Scientist: The binder covers a patch of helix, strand and loop on CbiX, a cobalamin (vitamin B12) biosynthesis protein from Eubacteriales.

The target sequence is MQEGVIVLAHGSRYPKANQEIFQITEQVKIIGGITSVETCFLQFGQPTLPQVVEEMNRTGIKAVTVVPLLLAVGSHIQEDLPELLKEQKKRYPHMTFRLAPHLGADRRIAEIVIDRMKQGSEIKHEF

The starting minibinder is GIEDKLRELVSMIRNNTFNSEYKQLYVELADLVVDKNGEKLFDAVQEAAAAKDDATAEKIIKKFVAYIEKNQ

Structure prediction before any mutation:
């Protein structure tokens, strides 16, 4: 079974924020040795979820796992993600869609914070 | 140059092609966006490309190129 992974981000009108998401997705692909890992944005970026799923269908992917690249989710996103995937399932009934949990309060994220504590640059006031 | 890269990005979005080359072009062009005007133009050209609105995409490509040249 050909499988794909979608890293789902919120998206931003600030392009450098979306740029960082693409960089994370490339690292996931390389570190995981995964051949089909793609980014999608809920808003303000391309590709969107329907665009990525359409491409994966066209290239023969049969099962898709969506990983929300979010530290925390509000009720709006928690309710919307399953509905978005149900819509894709209706359009591509031959495909399997799995929704993974968001990143959340993972210990590895806390370890990243500890690392960043050592990299602070002093904010100076200019008179 | 920059116009060619922007036209390639627009073409890739229009043709639903989101590979590593698309991401590289996105990164290069995003680095040239330095204010809210650039953010609006970059967002608008991508939306026009996704909608396959070639006339709007062409107009915004020219505006974005002019924006980049002004901010060099």
């Amino acid at each position: 079974m050909q499988e794909g992974v979608i890293v789902l981000a919120h998206g931003s009108r600030y392009p450098k924020a979306n740029q960082e998401i693409f960089q994370i997705t490339e690292q996931v692909k390389i570190i995981g040795g995964i051949t089909s890992v793609e980014t999608c944005f809920l808003q303000f970026g391309q590709p969107t979820l329907p665009q990525v799923v359409e491409e994966m269908n066209r290239t023969g992917i049969k099962a898709v796992t969506v990983v929300p690249l979010l530290l925390a989710v509000g009720s709006h996103i928690q309710e919307d993600l399953p509905e978005l995937l149900k819509e894709q399932k209706k359009r591509y009934p031959h495909m399997t869609f799995r929704l993974a949990p968001h990143l959340g309060a993972d210990r590895r994220i806390a370890e990243i914070v500890i690392d960043r504590m050592k990299q602070g640059s002093e904010i100076k006031h200019e008179f | 140059g920059i116009e060619d890269k922007l036209r390639e990005l627009v073409s890739m979005i229009r043709n639903n092609t989101f590979n590593s080359e698309y991401k590289q072009l996105y990164v290069e062009l995003a680095d040239l966006v330095v204010d809210k005007n650039g953010e609006k133009l970059f967002d608008a050209v991508q939306e026009a490309a996704a909608a396959k609105d070639d006339a709007t995409a062409e107009k915004i490509i020219k505006k974005f190129v002019a924006y980049i040249e002004k901010n060099q």

Colleague: Every structure and outcome here is computed, and none is measured. The binder meets this patch with its second and third helices, the end of its first, and nearby loops. All substitutions are in the binder.

Scientist: How does L32E with E39L alter recognition of the target?

Colleague: Predicted recognition worsens. L32 in helix 2 has no stable contact, while E39 in helix 3 rests against target Y14 and P15. The mutant cannot be placed reliably, and either substitution could be responsible.

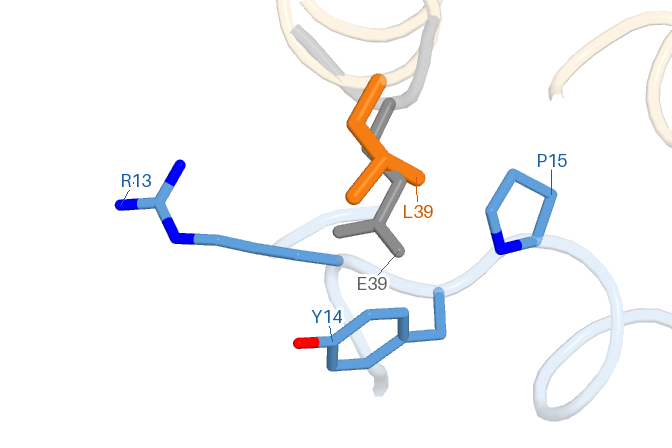
E39L beside target R13, Y14 and P15, with the old side chain gray, the new one orange and target residues blue. Each close-up shows one of several predicted models, with close polar atoms joined by dashes; the text follows the consensus of the predictions, so the two can differ.

Scientist: Does the Y22H, K23E, A50R mutant retain less affinity than the starting design?

Colleague: Yes, far less is predicted, and its position is uncertain. In helix 2, Y22 and K23 both touch target F22. Y22 also hydrogen-bonds to the backbone of target Q46, and K23 pairs with target E38, which a glutamate would probably repel. A50 only grazes the target.

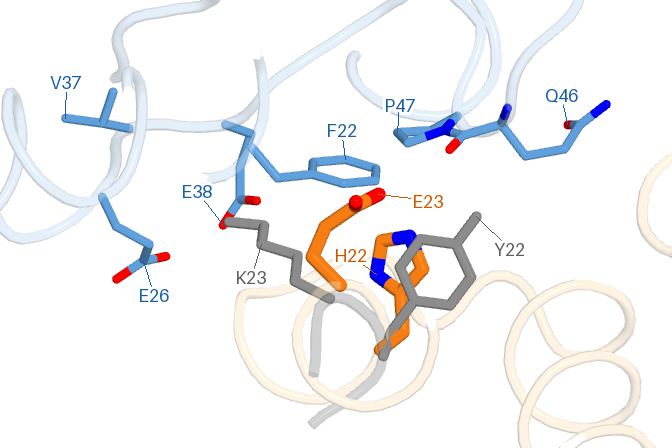
K23E and Y22H, overlaid on the earlier pose, near target F22, E26, E38 and Q46.

Scientist: How do F18M and Y22W affect the interaction?

Colleague: It is greatly diminished in the prediction, with no dependable binding mode. The binder's loop residue F18 lies against target Q46, P47 and Q51, and Y22 shares that glutamine at 46. Flexible methionine and bulky tryptophan may fit this surface poorly.

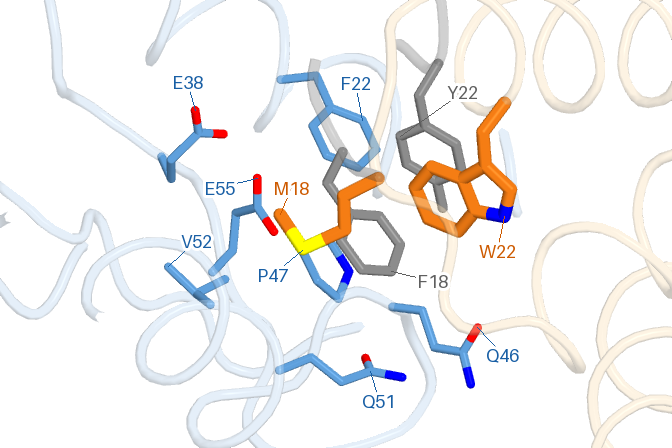
F18M and Y22W near target F22, Q46, P47 and Q51.

Scientist: Should T17R count as a gain-of-binding mutant?

Colleague: No, predicted binding is about neutral. Neither side chain at this loop position makes lasting contact with the target.

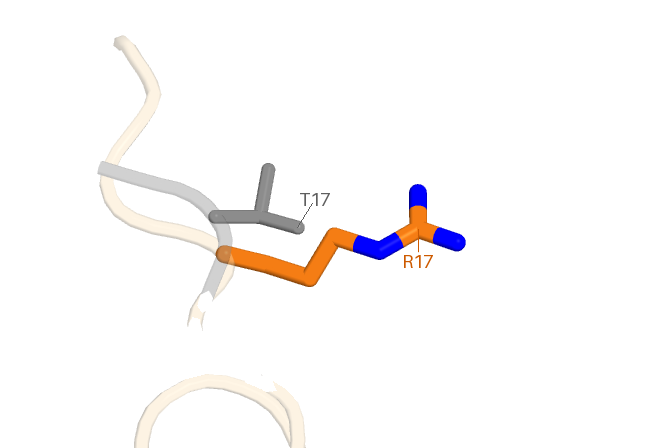
T17R, with no target residue close enough to draw.

Scientist: What do A30P and D43N do to recognition?

Colleague: It is predicted to worsen, and the placement is unclear. A30 sits against target P15, while D43 in helix 3 only brushes target R13 and F44. Proline may distort helix 2, though its effect is not isolated.

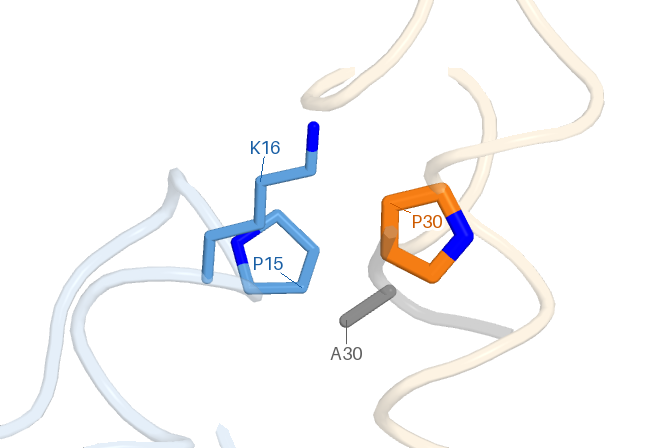
A30P near target P15 and K16.

Scientist: Does F18L retain less affinity?

Colleague: Yes, less is predicted, with no reliable pose. Leucine is still hydrophobic, so the contact with target Q46, P47 and Q51 seems to depend on the broad, flat ring.

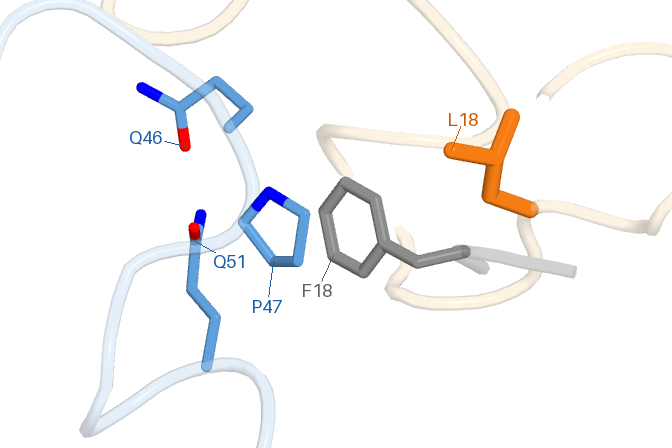
F18L, overlaid on the earlier pose, beside target Q46, P47 and Q51.

Scientist: How do E21K and V27H alter the interaction?

Colleague: The modelled interaction is enhanced, making this the current lead. Both are in helix 2, where position 21 stays clear of the target. H27 keeps valine's packing and backbone hydrogen bond with target Q19 and adds a side-chain bond. Binder D43 also gains a salt bridge to target R13. Neither substitution can take sole credit.

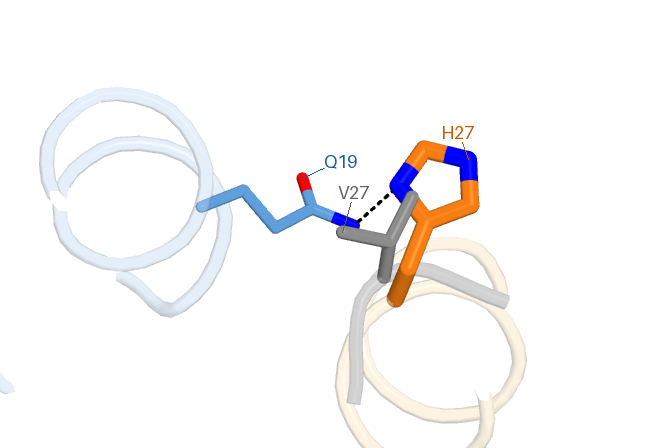
V27H beside target Q19.

Scientist: Is F18V with Y22M a gain-of-binding mutant?

Colleague: No, it is predicted to lose binding against the current lead, and its pose is doubtful. Both rings around target Q46 are gone, probably leaving that surface poorly covered.

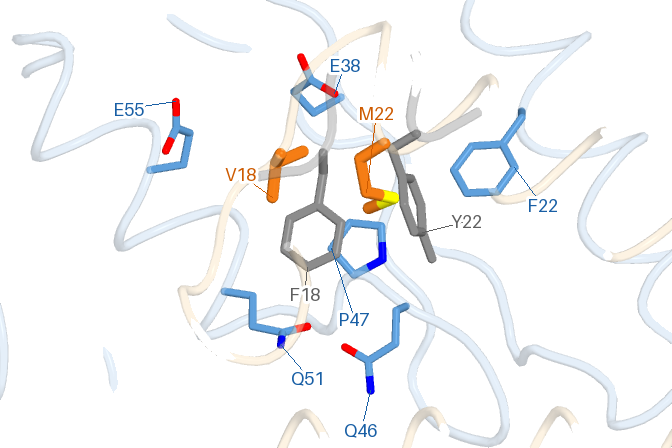
F18V and Y22M near target F22, Q46, P47 and Q51.

Scientist: How does recognition change with Y26R and F42W?

Colleague: It worsens sharply in the prediction, which gives no trustworthy arrangement. Y26 in helix 2 spans target P15, N18, Q19 and F22 and hydrogen-bonds to that asparagine. F42 in helix 3 also meets target P15. Arginine lacks the ring, and tryptophan may crowd the proline.

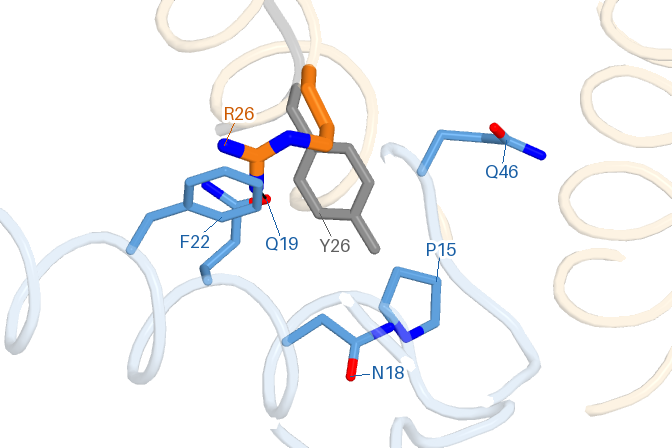
Y26R near target P15, N18, Q19 and F22.

Scientist: Does D43E retain less affinity?

Colleague: No, predicted affinity is about the same. The longer acid makes the same salt bridge to target R13.

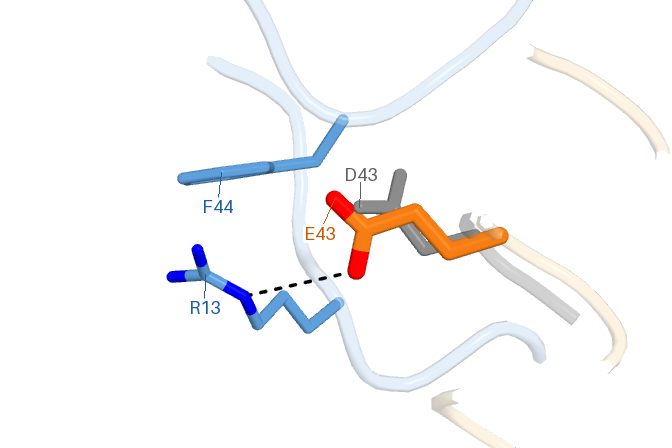
D43E beside target R13 and F44.

Scientist: What does D43L do to the interaction?

Colleague: It is predicted to be enhanced, and this becomes the current lead. Leucine gives up the salt bridge and settles against target F44, while binder E39 loses a contact with target R13. Covering an aromatic ring is apparently worth more here than a charge pair that water can compete for.

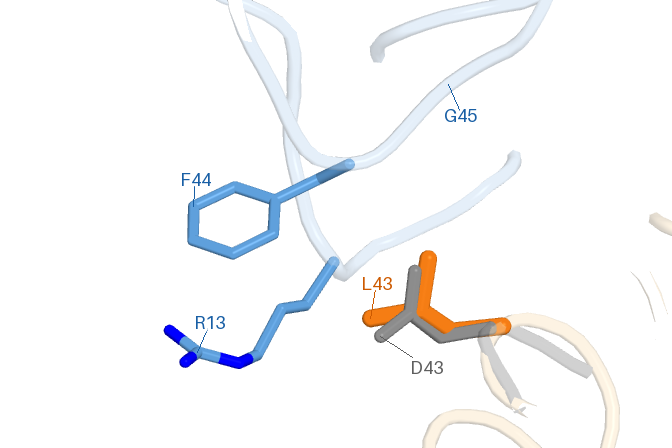
D43L beside target R13, F44 and G45.

Scientist: Should F18L with F42Y be considered a gain?

Colleague: No, predicted binding drops steeply and the pose is unresolved. F18L is already unfavorable alone. A hydroxyl near target P15 may add to the cost, but the background also differs now.

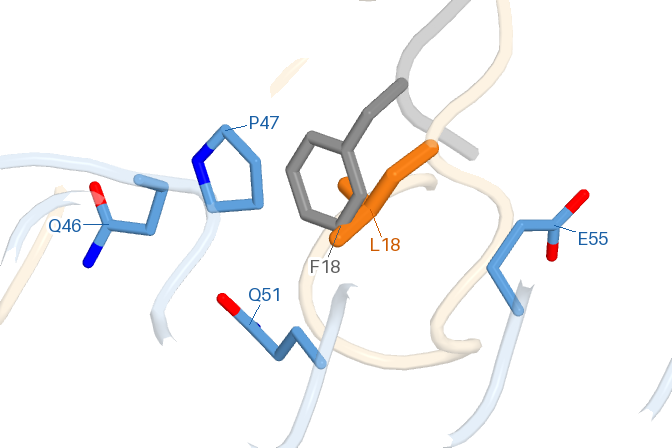
F18L near target Q46, P47, Q51 and E55.

Scientist: How do N16H, K23W and A50N alter recognition?

Colleague: Predicted recognition is much worse, with no credible placement. N16 in the loop hydrogen-bonds to the backbone of target Q51, and A50 is peripheral. Tryptophan cannot reproduce K23's salt bridge to target E38, but the individual effects are inseparable.

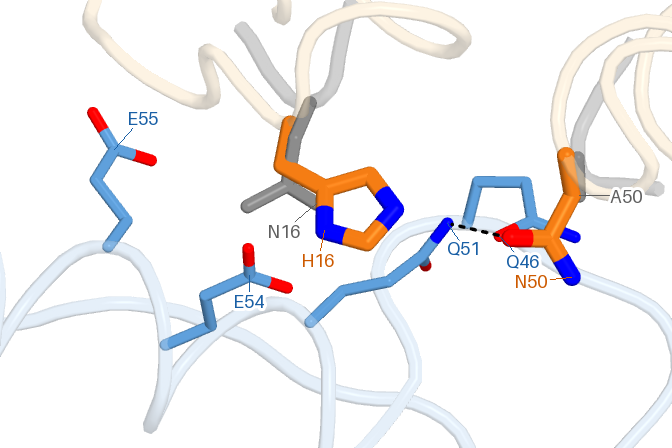
N16H and A50N near target Q46, Q51, E54 and E55.

Scientist: Does E39V retain less affinity?

Colleague: Yes, less is predicted. Contact shifts from target Y14 and P15 to target R13 and Y14, and binder L43 also reaches that arginine. Losing the proline contact may matter, as may valine's poor fit to helices.

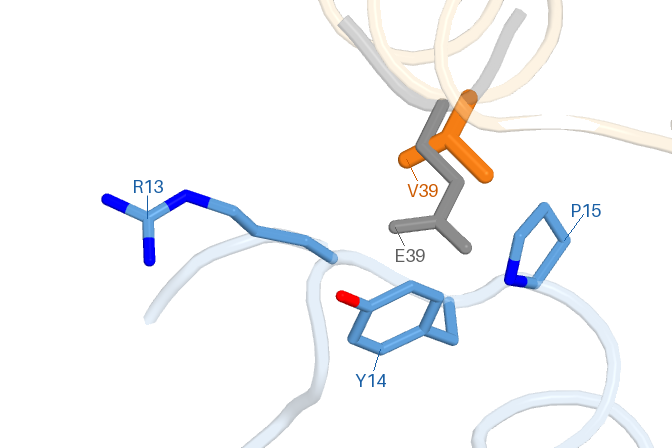
E39V beside target R13, Y14 and P15.

Scientist: How do F18L and Q46L affect the interaction?

Colleague: It is greatly diminished in the prediction. L18 keeps target P47 but trades target Q46 and Q51 for V52 and E55. The binder's own position 46, in helix 3, loses its faint contact. A new hydrogen bond from binder N16 to target E54 apparently cannot compensate.

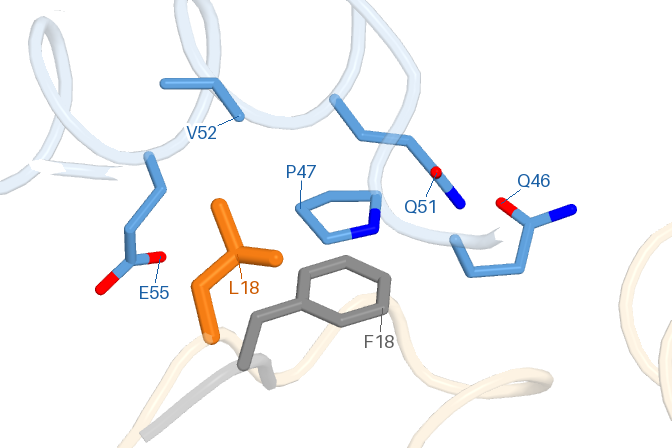
F18L among target Q46, P47, Q51, V52 and E55.

Scientist: Is L9F, T17R, H27A a gain-of-binding mutant?

Colleague: Yes, it is predicted to gain binding, and all three carry into the current lead. Position 9 in helix 1 and position 17 stay off the target. A27 still touches target Q19 but loses histidine's hydrogen bonds, while binder Y26 gains one to the backbone of target P15. The contacts do not clearly explain the gain.

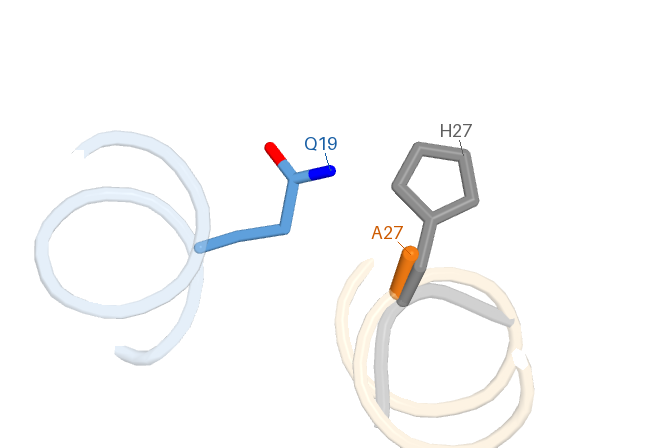
H27A beside target Q19.

Scientist: What happens to recognition with N16D and Y26R?

Colleague: It is predicted to worsen greatly. D16 still hydrogen-bonds to target Q51, though no longer to its backbone. R26 touches target F22 and bonds to target Q19, but loses tyrosine's packing and hydrogen bonds with target P15 and N18, a plausible cost. Binder K23 also comes near the like-charged target K29.

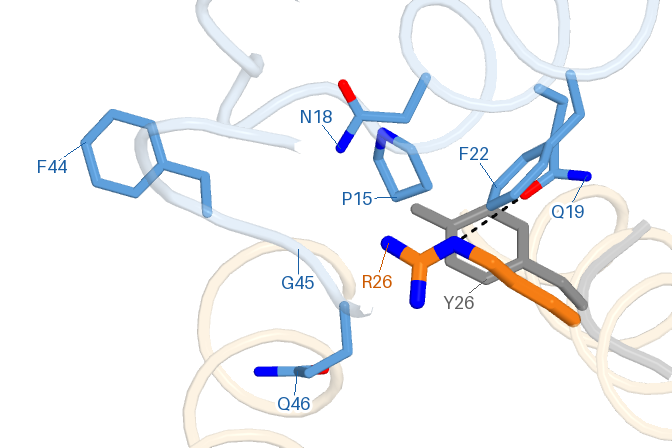
Y26R among target P15, N18, Q19 and F22.

Scientist: Does K23R with A30D retain less affinity?

Colleague: Yes, far less is predicted, despite new salt bridges. R23 pairs with target E26 as well as E38, but approaches the positive target K29. D30 pairs with target K16. Meanwhile binder Y26 loses target N18 and binder A27 loses target Q19, suggesting that helix 2 sits less well.

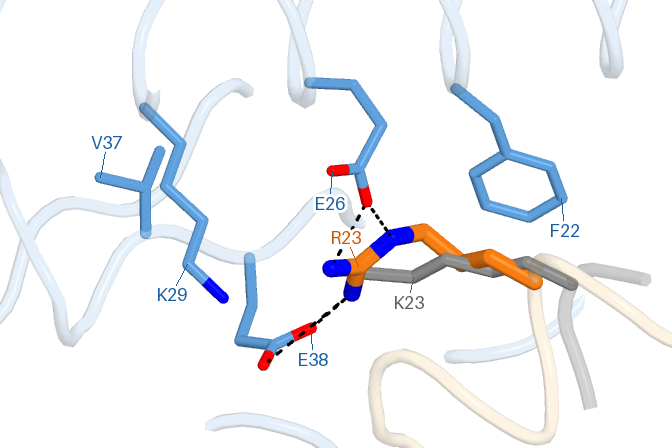
K23R near target F22, E26, K29 and E38.

Scientist: How do N16I and K23H alter the interaction?

Colleague: It is enhanced in the prediction, so both join the current lead. I16 trades the bond to target Q51 for packing against target E54 and E55 and a backbone hydrogen bond to target R58. H23 touches target F22 and T25 and hydrogen-bonds to target E26 and E38. Binder F18 extends its contacts to target E38 and E55. A compact, largely neutral histidine may suit this mixture of charges, though the credit is shared.

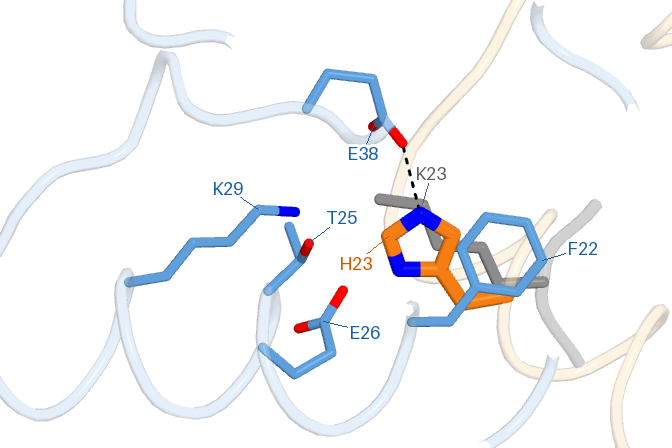
K23H among target F22, T25, E26, K29 and E38.

Scientist: Which design is best overall?

Colleague: That one, with L9F, N16I, T17R, E21K, K23H, V27A and D43L relative to the start. It is predicted to bind far better, with a confidently modelled interface.

Its sequence is GIEDKLREFVSMIRNIRFNSKYHQLYAELADLVVDKNGEKLFLAVQEAAAAKDDATAEKIIKKFVAYIEKNQ

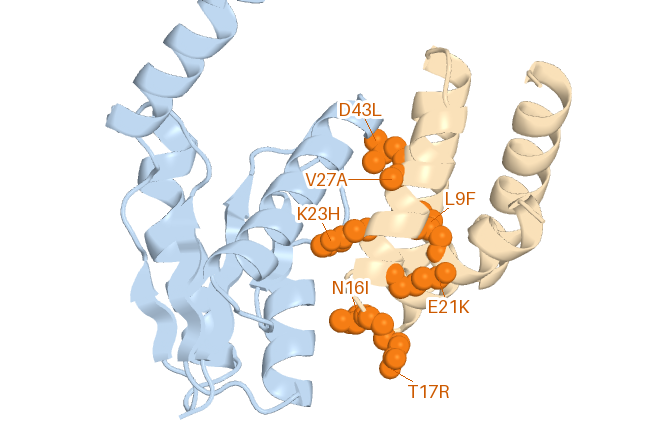
The final complex, with the target pale blue, the binder pale orange and side chains that differ from the start as orange spheres.

Scientist: So what does this target want from a binder?

Colleague: The predictions favor an aromatic core: binder F18 and Y22 around target Q46, and binder Y26 and F42 against target P15. The evidence is most direct for F18, since the others change only alongside other substitutions. They also favor leucine at 43 against target F44, and glutamate over valine at 39.

With less certainty, they favor isoleucine at 16 against target E54 and E55, histidine at 23 between target E26 and E38, and alanine at 27 and 30 beside target Q19 and P15. They argue against replacing the core rings, putting proline or aspartate at 30, or adding salt bridges at the expense of close packing.